# Side-chain swaps in a nanobody against a Greek key protein

The target, a beta/gamma crystallin 'Greek key' domain-containing protein from Pseudomonadota: MKACYTAAALTAALLFFPASAQATCRIFQHRDYGGSGYTLHNFERMKMVRGESLGCTTNGHGGGCESTIYNPSWNDHVSSFRVKNGCTLTLWQHVNQGGARFRSNRSYRYVGDRWNDQASEALCTC

The starting nanobody: QVQLQESGGGLVQAGGSLRLSCAASGSTSNIKLMGWYRQAPGKQREFVAISTKTRTGYAGSVKGRFTISRDNAKNTVYLQMNSLEPEDTAVYYCNVLKGMDQYWGQGTQVTVSA

Modelled complex:
Amino acid sequence: MKACYTAAALTAALLFFPASAQATCRIFQHRDYGGSGYTLHNFERMKMVRGESLGCTTNGHGGGCESTIYNPSWNDHVSSFRVKNGCTLTLWQHVNQGGARFRSNRSYRYVGDRWNDQASEALCTC
Amino acid sequence: QVQLQESGGGLVQAGGSLRLSCAASGSTSNIKLMGWYRQAPGKQREFVAISTKTRTGYAGSVKGRFTISRDNAKNTVYLQMNSLEPEDTAVYYCNVLKGMDQYWGQGTQVTVSA
Repeated sequence: MKACYTAAALTAALLFFPASAQATCRIFQHRDYGGSGYTLHNFERMKMVRGESLGCTTNGHGGGCESTIYNPSWNDHVSSFRVKNGCTLTLWQHVNQGGARFRSNRSYRYVGDRWNDQASEALCTC
Repeated sequence: QVQLQESGGGLVQAGGSLRLSCAASGSTSNIKLMGWYRQAPGKQREFVAISTKTRTGYAGSVKGRFTISRDNAKNTVYLQMNSLEPEDTAVYYCNVLKGMDQYWGQGTQVTVSA
């Protein structure tokens, strides 16, 4: 289902204001931001295996845990992702930061054939 | 499909308490976790608390003051907020994870006056 609300507000192409936009990462099941999606906020981690989800968030100013969400349903299902407003998404092929790493501060409509359906851990840092 | 409805927000003086509720309806079997986020004006949405079937977790800024609890029979999560401070002023959002999907409520406003 395409949700296309075209507000045809023709604006001068000269100017943009990224005011109040959320700084997030969002992973998607399918290419082109399709299928299931999950938004990770700053310092949120998903480990795509069974485990007990624990929340402990730091503001980047001291020792403490990041929020960690365990969700085995996401294992090997990431095909695209968005990053917004200065965030970086990091993906690993294996949990506990194992295997190859894919890090990007840009959105990808497709992570490419090498990475498609390969991620087992994700971290959003803004 | 899960629908979420928050309630219990309002205006309270600093040092006061509020209890938020979030009721989940629709296809609510096998909800893995429920939680709370908040967003103050001009700030990013931030994690507050989560509850799984067996564990709870809190942002450091609210630990010791806020308590999350869950009534699985009612598919409802609560946030008891004590010792409220003006910095707790925000829209509070319920968050639910079921399978691969993340669901959000529309939010409830909490305002803490000095």

Numbering runs sequentially along each chain. The binder's CDR3 loop meets the target's Tyr38 strand and Trp74 helix, CDR2 faces the target's Glu52–Gly55 loop, and the framework reaches target Gln22, His41 and Glu44.

All structures and binding effects here are a model's presumably sensible guesses, not measurements. Each design modifies the parent, the best design so far. Swapped residues are the binder's, and their contacts are the target's.

## Tyr58Asn+Leu97Ile

Tyr58 grazes target Gly55 and Cys56; Leu97 rests on Tyr38. Does predicted binding go up, go down or stay flat?

Result: Up, and this becomes the parent. Asn58 brushes Leu54 and Cys56, while Ile97 keeps Tyr38. These similar contacts do not explain the gain.

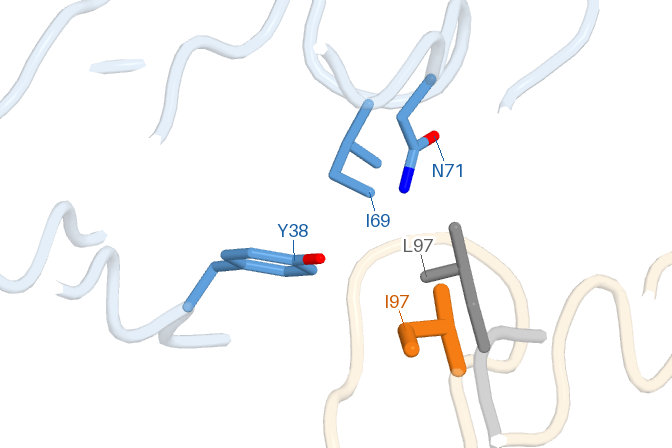
Leu97Ile, old side chain gray and new orange, with target Tyr38, Ile69 and Asn71 in blue. Dashes in these pictures mark polar contacts in a single prediction; the description keeps to bonds found in a majority of the models.

## Thr52Asp+Arg55Tyr

Thr52 skims target Glu52, and Arg55 lies against it. Would these swaps tighten or loosen the grip?

Result: Neither, by prediction, so the parent stays. Asp52 hydrogen-bonds to Ser53 and Tyr55 spans Glu52 to Leu54, but more contact brings no evident benefit.

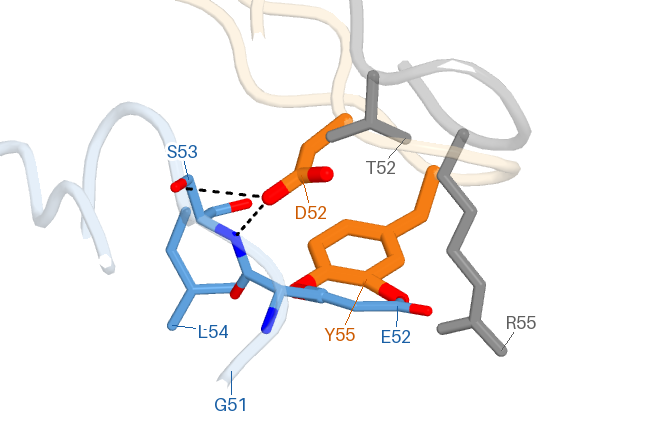
Thr52Asp+Arg55Tyr beside target Glu52, Ser53 and Leu54.

## Leu33Val+Asn58Tyr+Ile97Leu

Leu33 contacts target Ile69, Asn58 brushes Leu54 and Cys56, and Ile97 meets Tyr38. What is this trio likely to do to binding?

Result: Diminish it, the model suggests. The shorter Val33 loses Ile69, which may matter, but both earlier swaps are also undone.

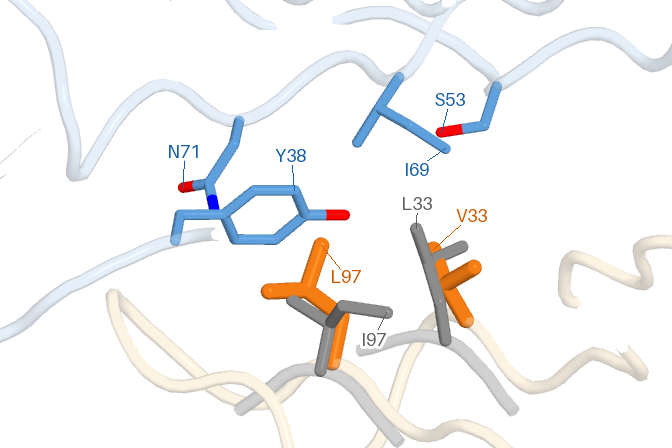
Leu33Val+Ile97Leu with target Tyr38, Ser53, Ile69 and Asn71.

## Lys32Arg+Arg55Asn+Gly99Asp

Lys32 grazes target Tyr70 to Pro72, Arg55 meets Glu52, and Gly99's backbone hydrogen-bonds to Asn71. Up, down or flat for predicted binding?

Result: Far down. No reliable pose emerges. Position 99 may lack room for a side chain, though the other swaps could contribute.

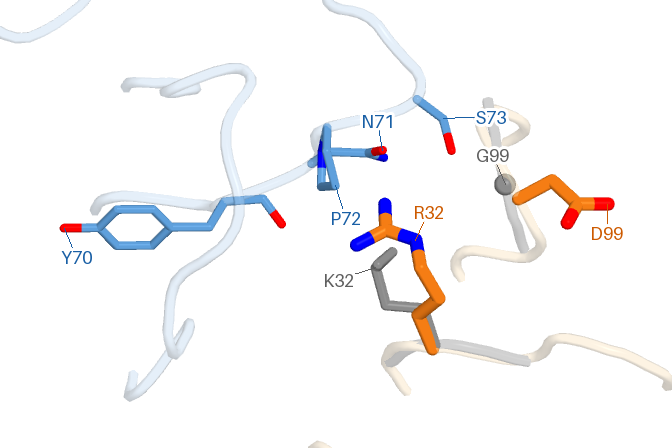
Lys32Arg+Gly99Asp overlaid on the parent's pose, near target Tyr70 to Ser73.

## Ala59Val+Ile97Thr

Ala59 just reaches target Cys56 and Cys65; Ile97 leans on Tyr38. Would this pair tighten or loosen the modelled grip?

Result: Tighten it, giving a new parent. Thr97 stays against Tyr38 and adds a hydrogen bond, while Val59's contacts remain light. Binder Thr52 also gains a hydrogen bond to target Glu52. Either bond may help.

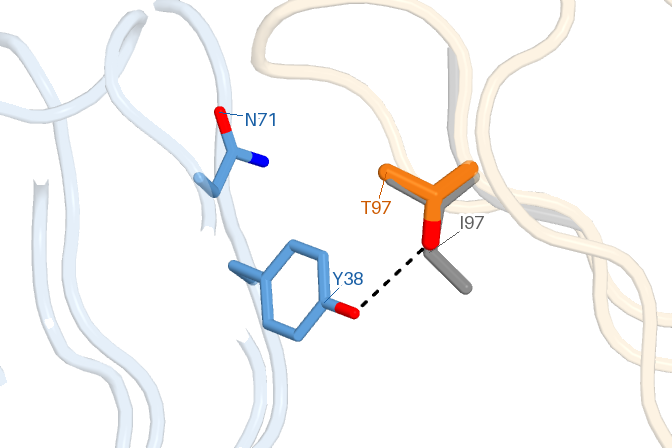
Ile97Thr with target Tyr38 and Asn71.

## Asn58Tyr+Val59Ala+Thr97Asn

Asn58 and Val59 sit lightly around target Cys56; Thr97 hydrogen-bonds to Tyr38. What is the likely effect on binding?

Result: A predicted loss. Asn97 still bonds to Tyr38, so that bond alone seems insufficient. Tyr58 and Ala59 lose faint contacts with Gly55 and Cys65, respectively.

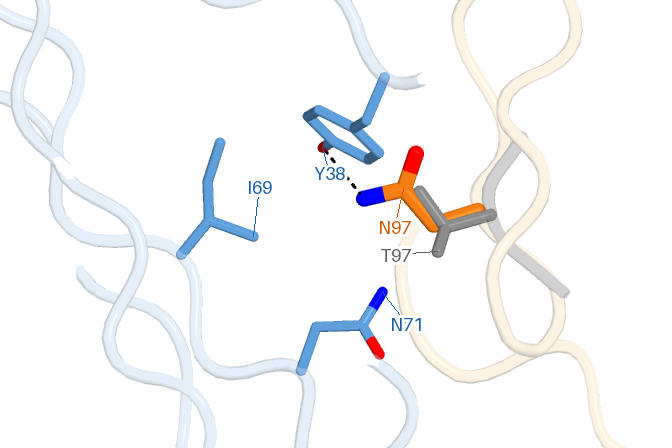
Thr97Asn with target Tyr38, Ile69 and Asn71.

## Asn58Tyr+Gln102Arg

Asn58 skims target Gly55 and Cys56; Gln102 lies along Tyr38 and hydrogen-bonds to Thr39's backbone. Is computed binding up, down or flat?

Result: Down. Arg102 keeps that bond and adds a salt bridge to Glu44, but binder Tyr37 loses target His41. Tyr58 has now returned in three losing designs, suggesting its ring fits poorly.

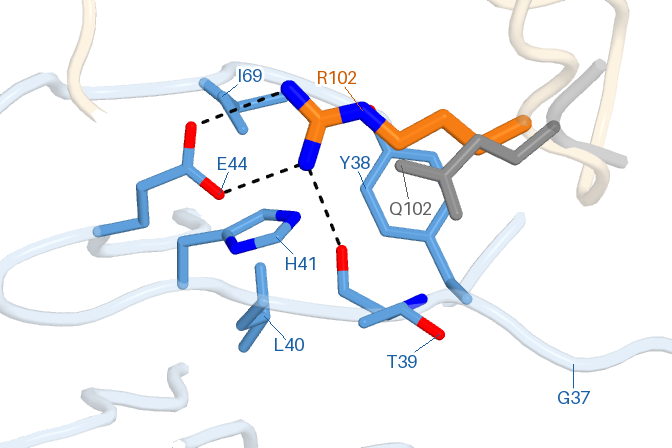
Gln102Arg with target Tyr38, Thr39, His41 and Glu44.

## Thr54Arg+Thr97Val

Thr54 grazes target Glu52; Thr97 hydrogen-bonds to Tyr38. Would these swaps tighten or loosen the hold?

Result: Neither is expected, and the parent stays. Arg54 forms a salt bridge with Glu52, while Val97 meets Tyr38 without a hydroxyl to bond. The effects may cancel, or both may be small.

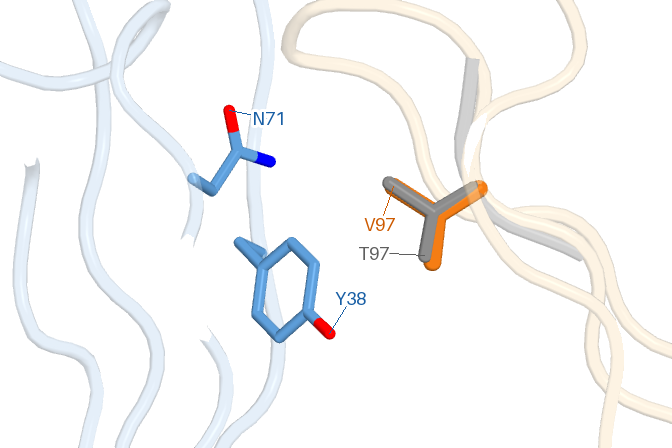
Thr97Val with target Tyr38 and Asn71.

## Thr54Asp+Met100Leu

Thr54 brushes target Glu52; Met100 nestles among Gln29, Ser36, Ser73, Trp74 and His77. What is this pair likely to do to binding?

Result: Diminish it, by prediction. Leu100 keeps the same partners, while Asp54 has no stable contact. Repulsion from Glu52 is plausible, as is a poorer fit for branched leucine.

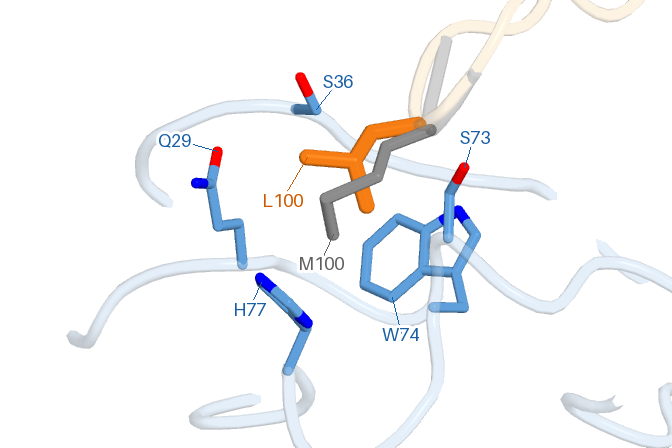
Met100Leu among target Gln29, Ser36, Ser73, Trp74 and His77.

## Arg55Ser+Gly57Lys

Arg55 rests on target Glu52; Gly57 just reaches Gly55. Up, down or flat for modelled binding?

Result: Flat, so neither swap is kept. Ser55 hydrogen-bonds to Glu52, and Lys57 finds no lasting partner. A positive charge at 55 appears dispensable.

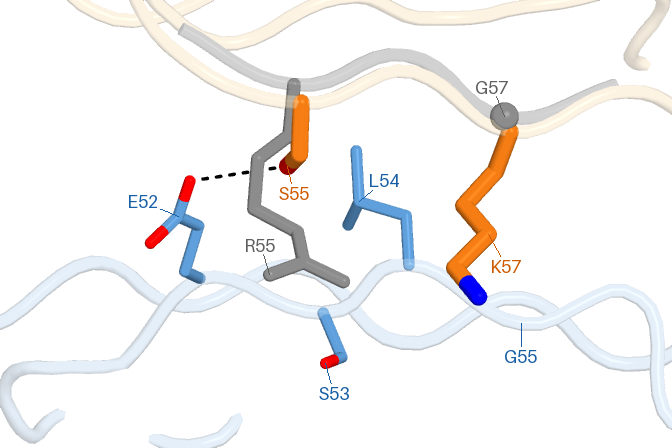
Arg55Ser+Gly57Lys along target Glu52 to Gly55.

## Leu33Gly+Ile50Trp

Leu33 lightly touches target Tyr38, Ser53 and Ile69; Ile50 presses on Ser53. Would this pair tighten or loosen the predicted grip?

Result: Loosen it greatly, leaving no trustworthy pose. Tryptophan may crowd the target loop, and glycine may remove support beside it.

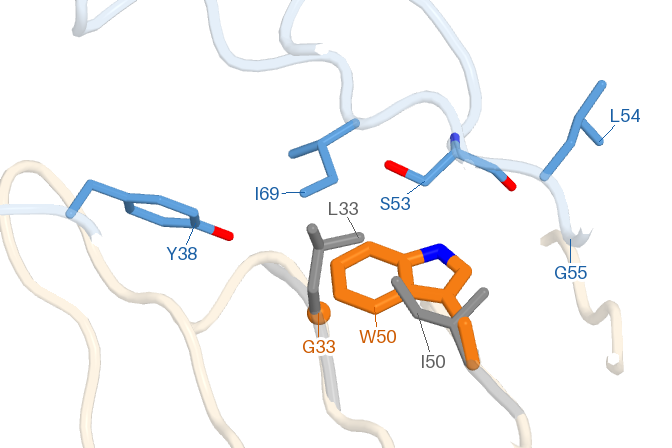
Leu33Gly+Ile50Trp overlaid on the parent's pose, near target Tyr38, Ser53 and Ile69.

## Arg55Asn+Gly99Tyr+Met100Thr

Arg55 meets target Glu52, Gly99 bonds to Asn71, and Met100 fills the site around Trp74. What is likely to happen to binding?

Result: A steep predicted fall, and the binder cannot be placed with confidence. Tyr99 may clash and Thr100 may underfill its site, though Arg55Asn also recurs from an earlier large loss.

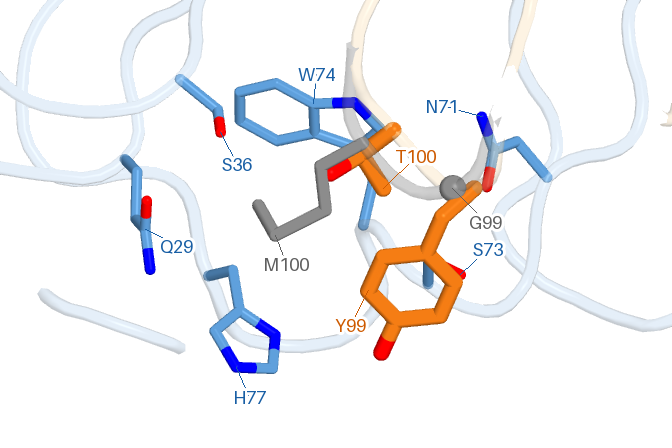
Gly99Tyr+Met100Thr overlaid on the parent's pose, near target Asn71, Trp74 and His77.

## Lys32Ile+Thr52Ile

Lys32 skims target Tyr70 to Pro72; Thr52 hydrogen-bonds to Glu52. Is expected binding up, down or flat?

Result: Flat, and the parent stays. Ile32 settles against Asn71, and Ile52 against Glu52 and Ser53. The added packing may offset the lost bond.

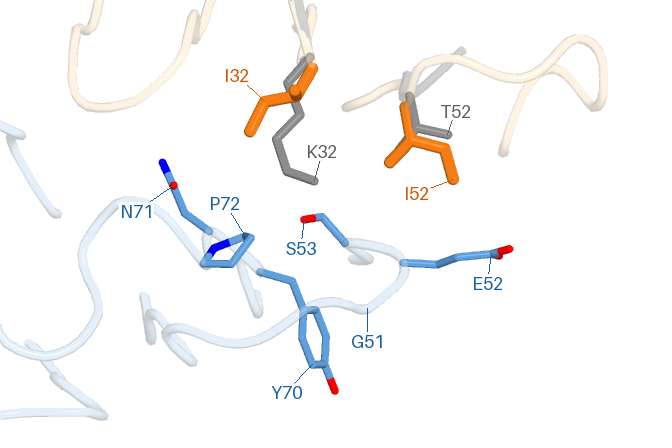
Lys32Ile+Thr52Ile with target Glu52, Ser53 and Asn71.

## Lys32Asn+Ile50Asn+Arg55Lys

Lys32 grazes target Tyr70 to Pro72, Ile50 contacts Ser53, and Arg55 contacts Glu52. Would this trio tighten or loosen the computed grip?

Result: Tighten it, and all three carry forward. Lys55 lies against Glu52 and Leu54, and binder Thr54 gains a hydrogen bond to target Glu52. Asn32 has no stable partner; Asn50 only brushes Ser53 and Gly55. A more polar CDR2 may suit this loop, but no swap is isolated.

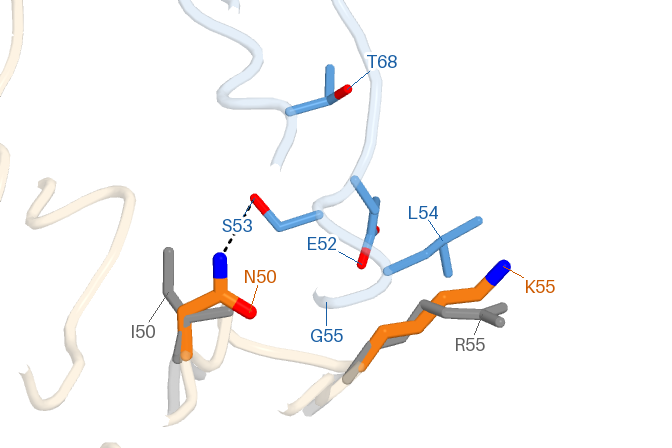
Ile50Asn+Arg55Lys along target Glu52 to Gly55.

## Thr56Ala+Val59Ile

Thr56 skims target Leu54; Val59 now sits against Cys56 and Cys65. What are these swaps likely to do to binding?

Result: Likely nothing, the model says, so neither is kept. Ala56 loses a faint contact and Ile59 retains both cysteines, apparently gaining little from its extra carbon.

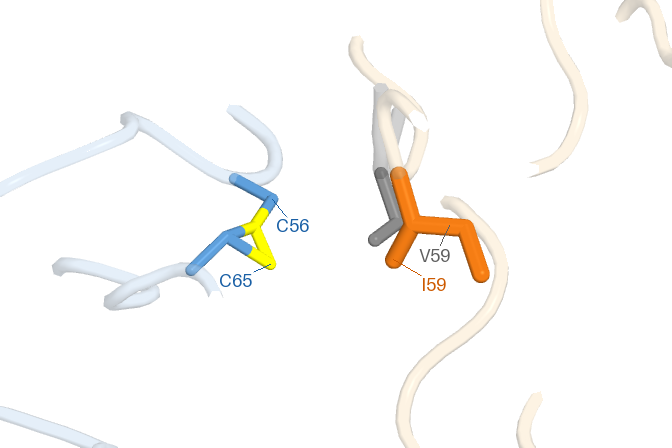
Val59Ile with target Cys56 and Cys65.

## Thr52Val+Gly99Leu+Asp101Gly

Thr52, Gly99 and Asp101 hydrogen-bond to target Glu52, Asn71 and Ser36, respectively. Up, down or flat for predicted binding?

Result: Far down. Leu99 keeps its backbone bond, but the other two bonds vanish. The pose shifts, costing framework contacts with target Gln22 and Ala23. Moving the glycine may reshape CDR3.

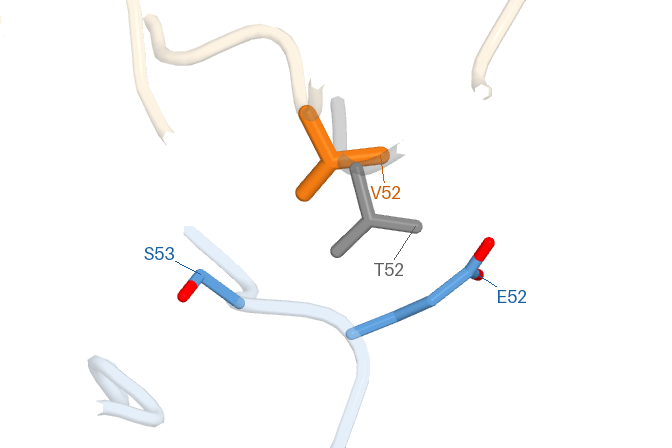
Thr52Val with target Glu52 and Ser53.

## Leu33Phe+Gly57His+Asn58Asp

Leu33 meets target Ser53, Gly57 grazes Leu54 and Gly55, and Asn58 bonds backbone to backbone with Cys56. Would the modelled grip tighten or loosen?

Result: Loosen sharply. His57 hydrogen-bonds to Ser53's backbone, but Phe33 makes only glancing contacts and Asp58 loses the Cys56 bond. Framework contacts with target Ala21, Gln22 and Cys56 also go, perhaps because the added bulk unseats the binder.

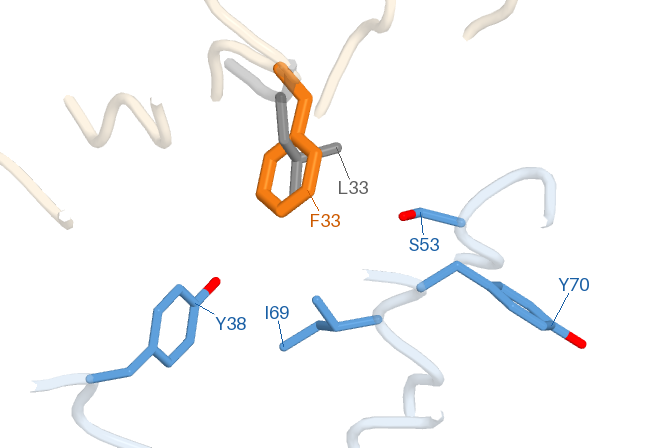
Leu33Phe with target Tyr38, Ser53, Ile69 and Tyr70.

## Asn50Leu+Gly57Leu+Asn58Asp

Asn50 and Gly57 lightly touch the target loop around Gly55; Asn58 bonds to Cys56. What is the likely effect on binding?

Result: A predicted decline. Leu50 grazes Ser53 and Leu57 covers Ser53 to Gly55, but binder Phe47 loses target Ser67. Asp58 again lacks the backbone bond, making it a suspect.

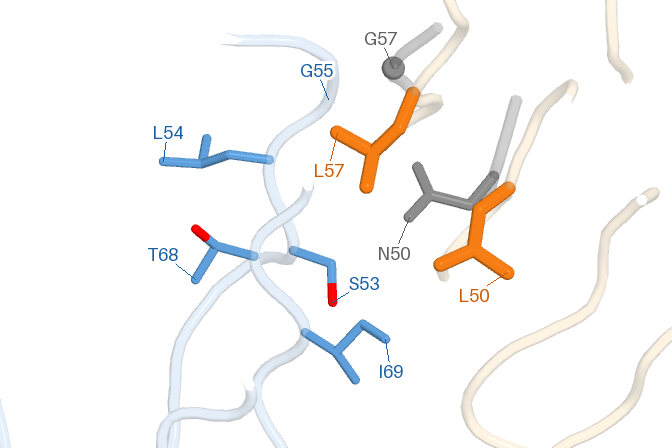
Asn50Leu+Gly57Leu with target Ser53, Leu54 and Gly55.

## What this target wants

The best design carries Lys32Asn+Ile50Asn+Arg55Lys+Tyr58Asn+Ala59Val+Leu97Thr. It has a confidently modelled interface and is predicted to bind far better than the start.

Its sequence: QVQLQESGGGLVQAGGSLRLSCAASGSTSNINLMGWYRQAPGKQREFVANSTKTKTGNVGSVKGRFTISRDNAKNTVYLQMNSLEPEDTAVYYCNVTKGMDQYWGQGTQVTVSA

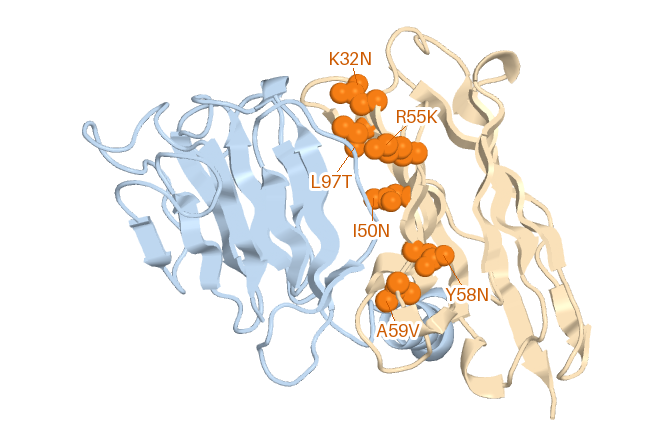
The final complex, target pale blue and binder pale orange, with changed side chains as orange spheres.

In binder CDR3, the predictions favor a small branched residue such as Thr97 against target Tyr38, glycine at 99, and flexible Met100 beside target Trp74. Polar Asp101 and Gln102 supply hydrogen bonds to target Ser36 and Thr39.

In CDR2, they favor polar Asn50, Thr52, Thr54 and Lys55 along the target's Glu52 loop, though 52, 54 and 55 tolerate alternatives. Asn58 and valine or isoleucine at 59 suit target Cys56. Framework Tyr37, Gln39, Gln44, Arg45, Phe47 and Trp104 complete the interface but are never varied.

The predictions discourage replacing binder Gly99 or Leu33, and placing tyrosine or aspartate at 58, tryptophan at 50 or aspartate at 54. Because the swaps come in groups, each preference remains an inference.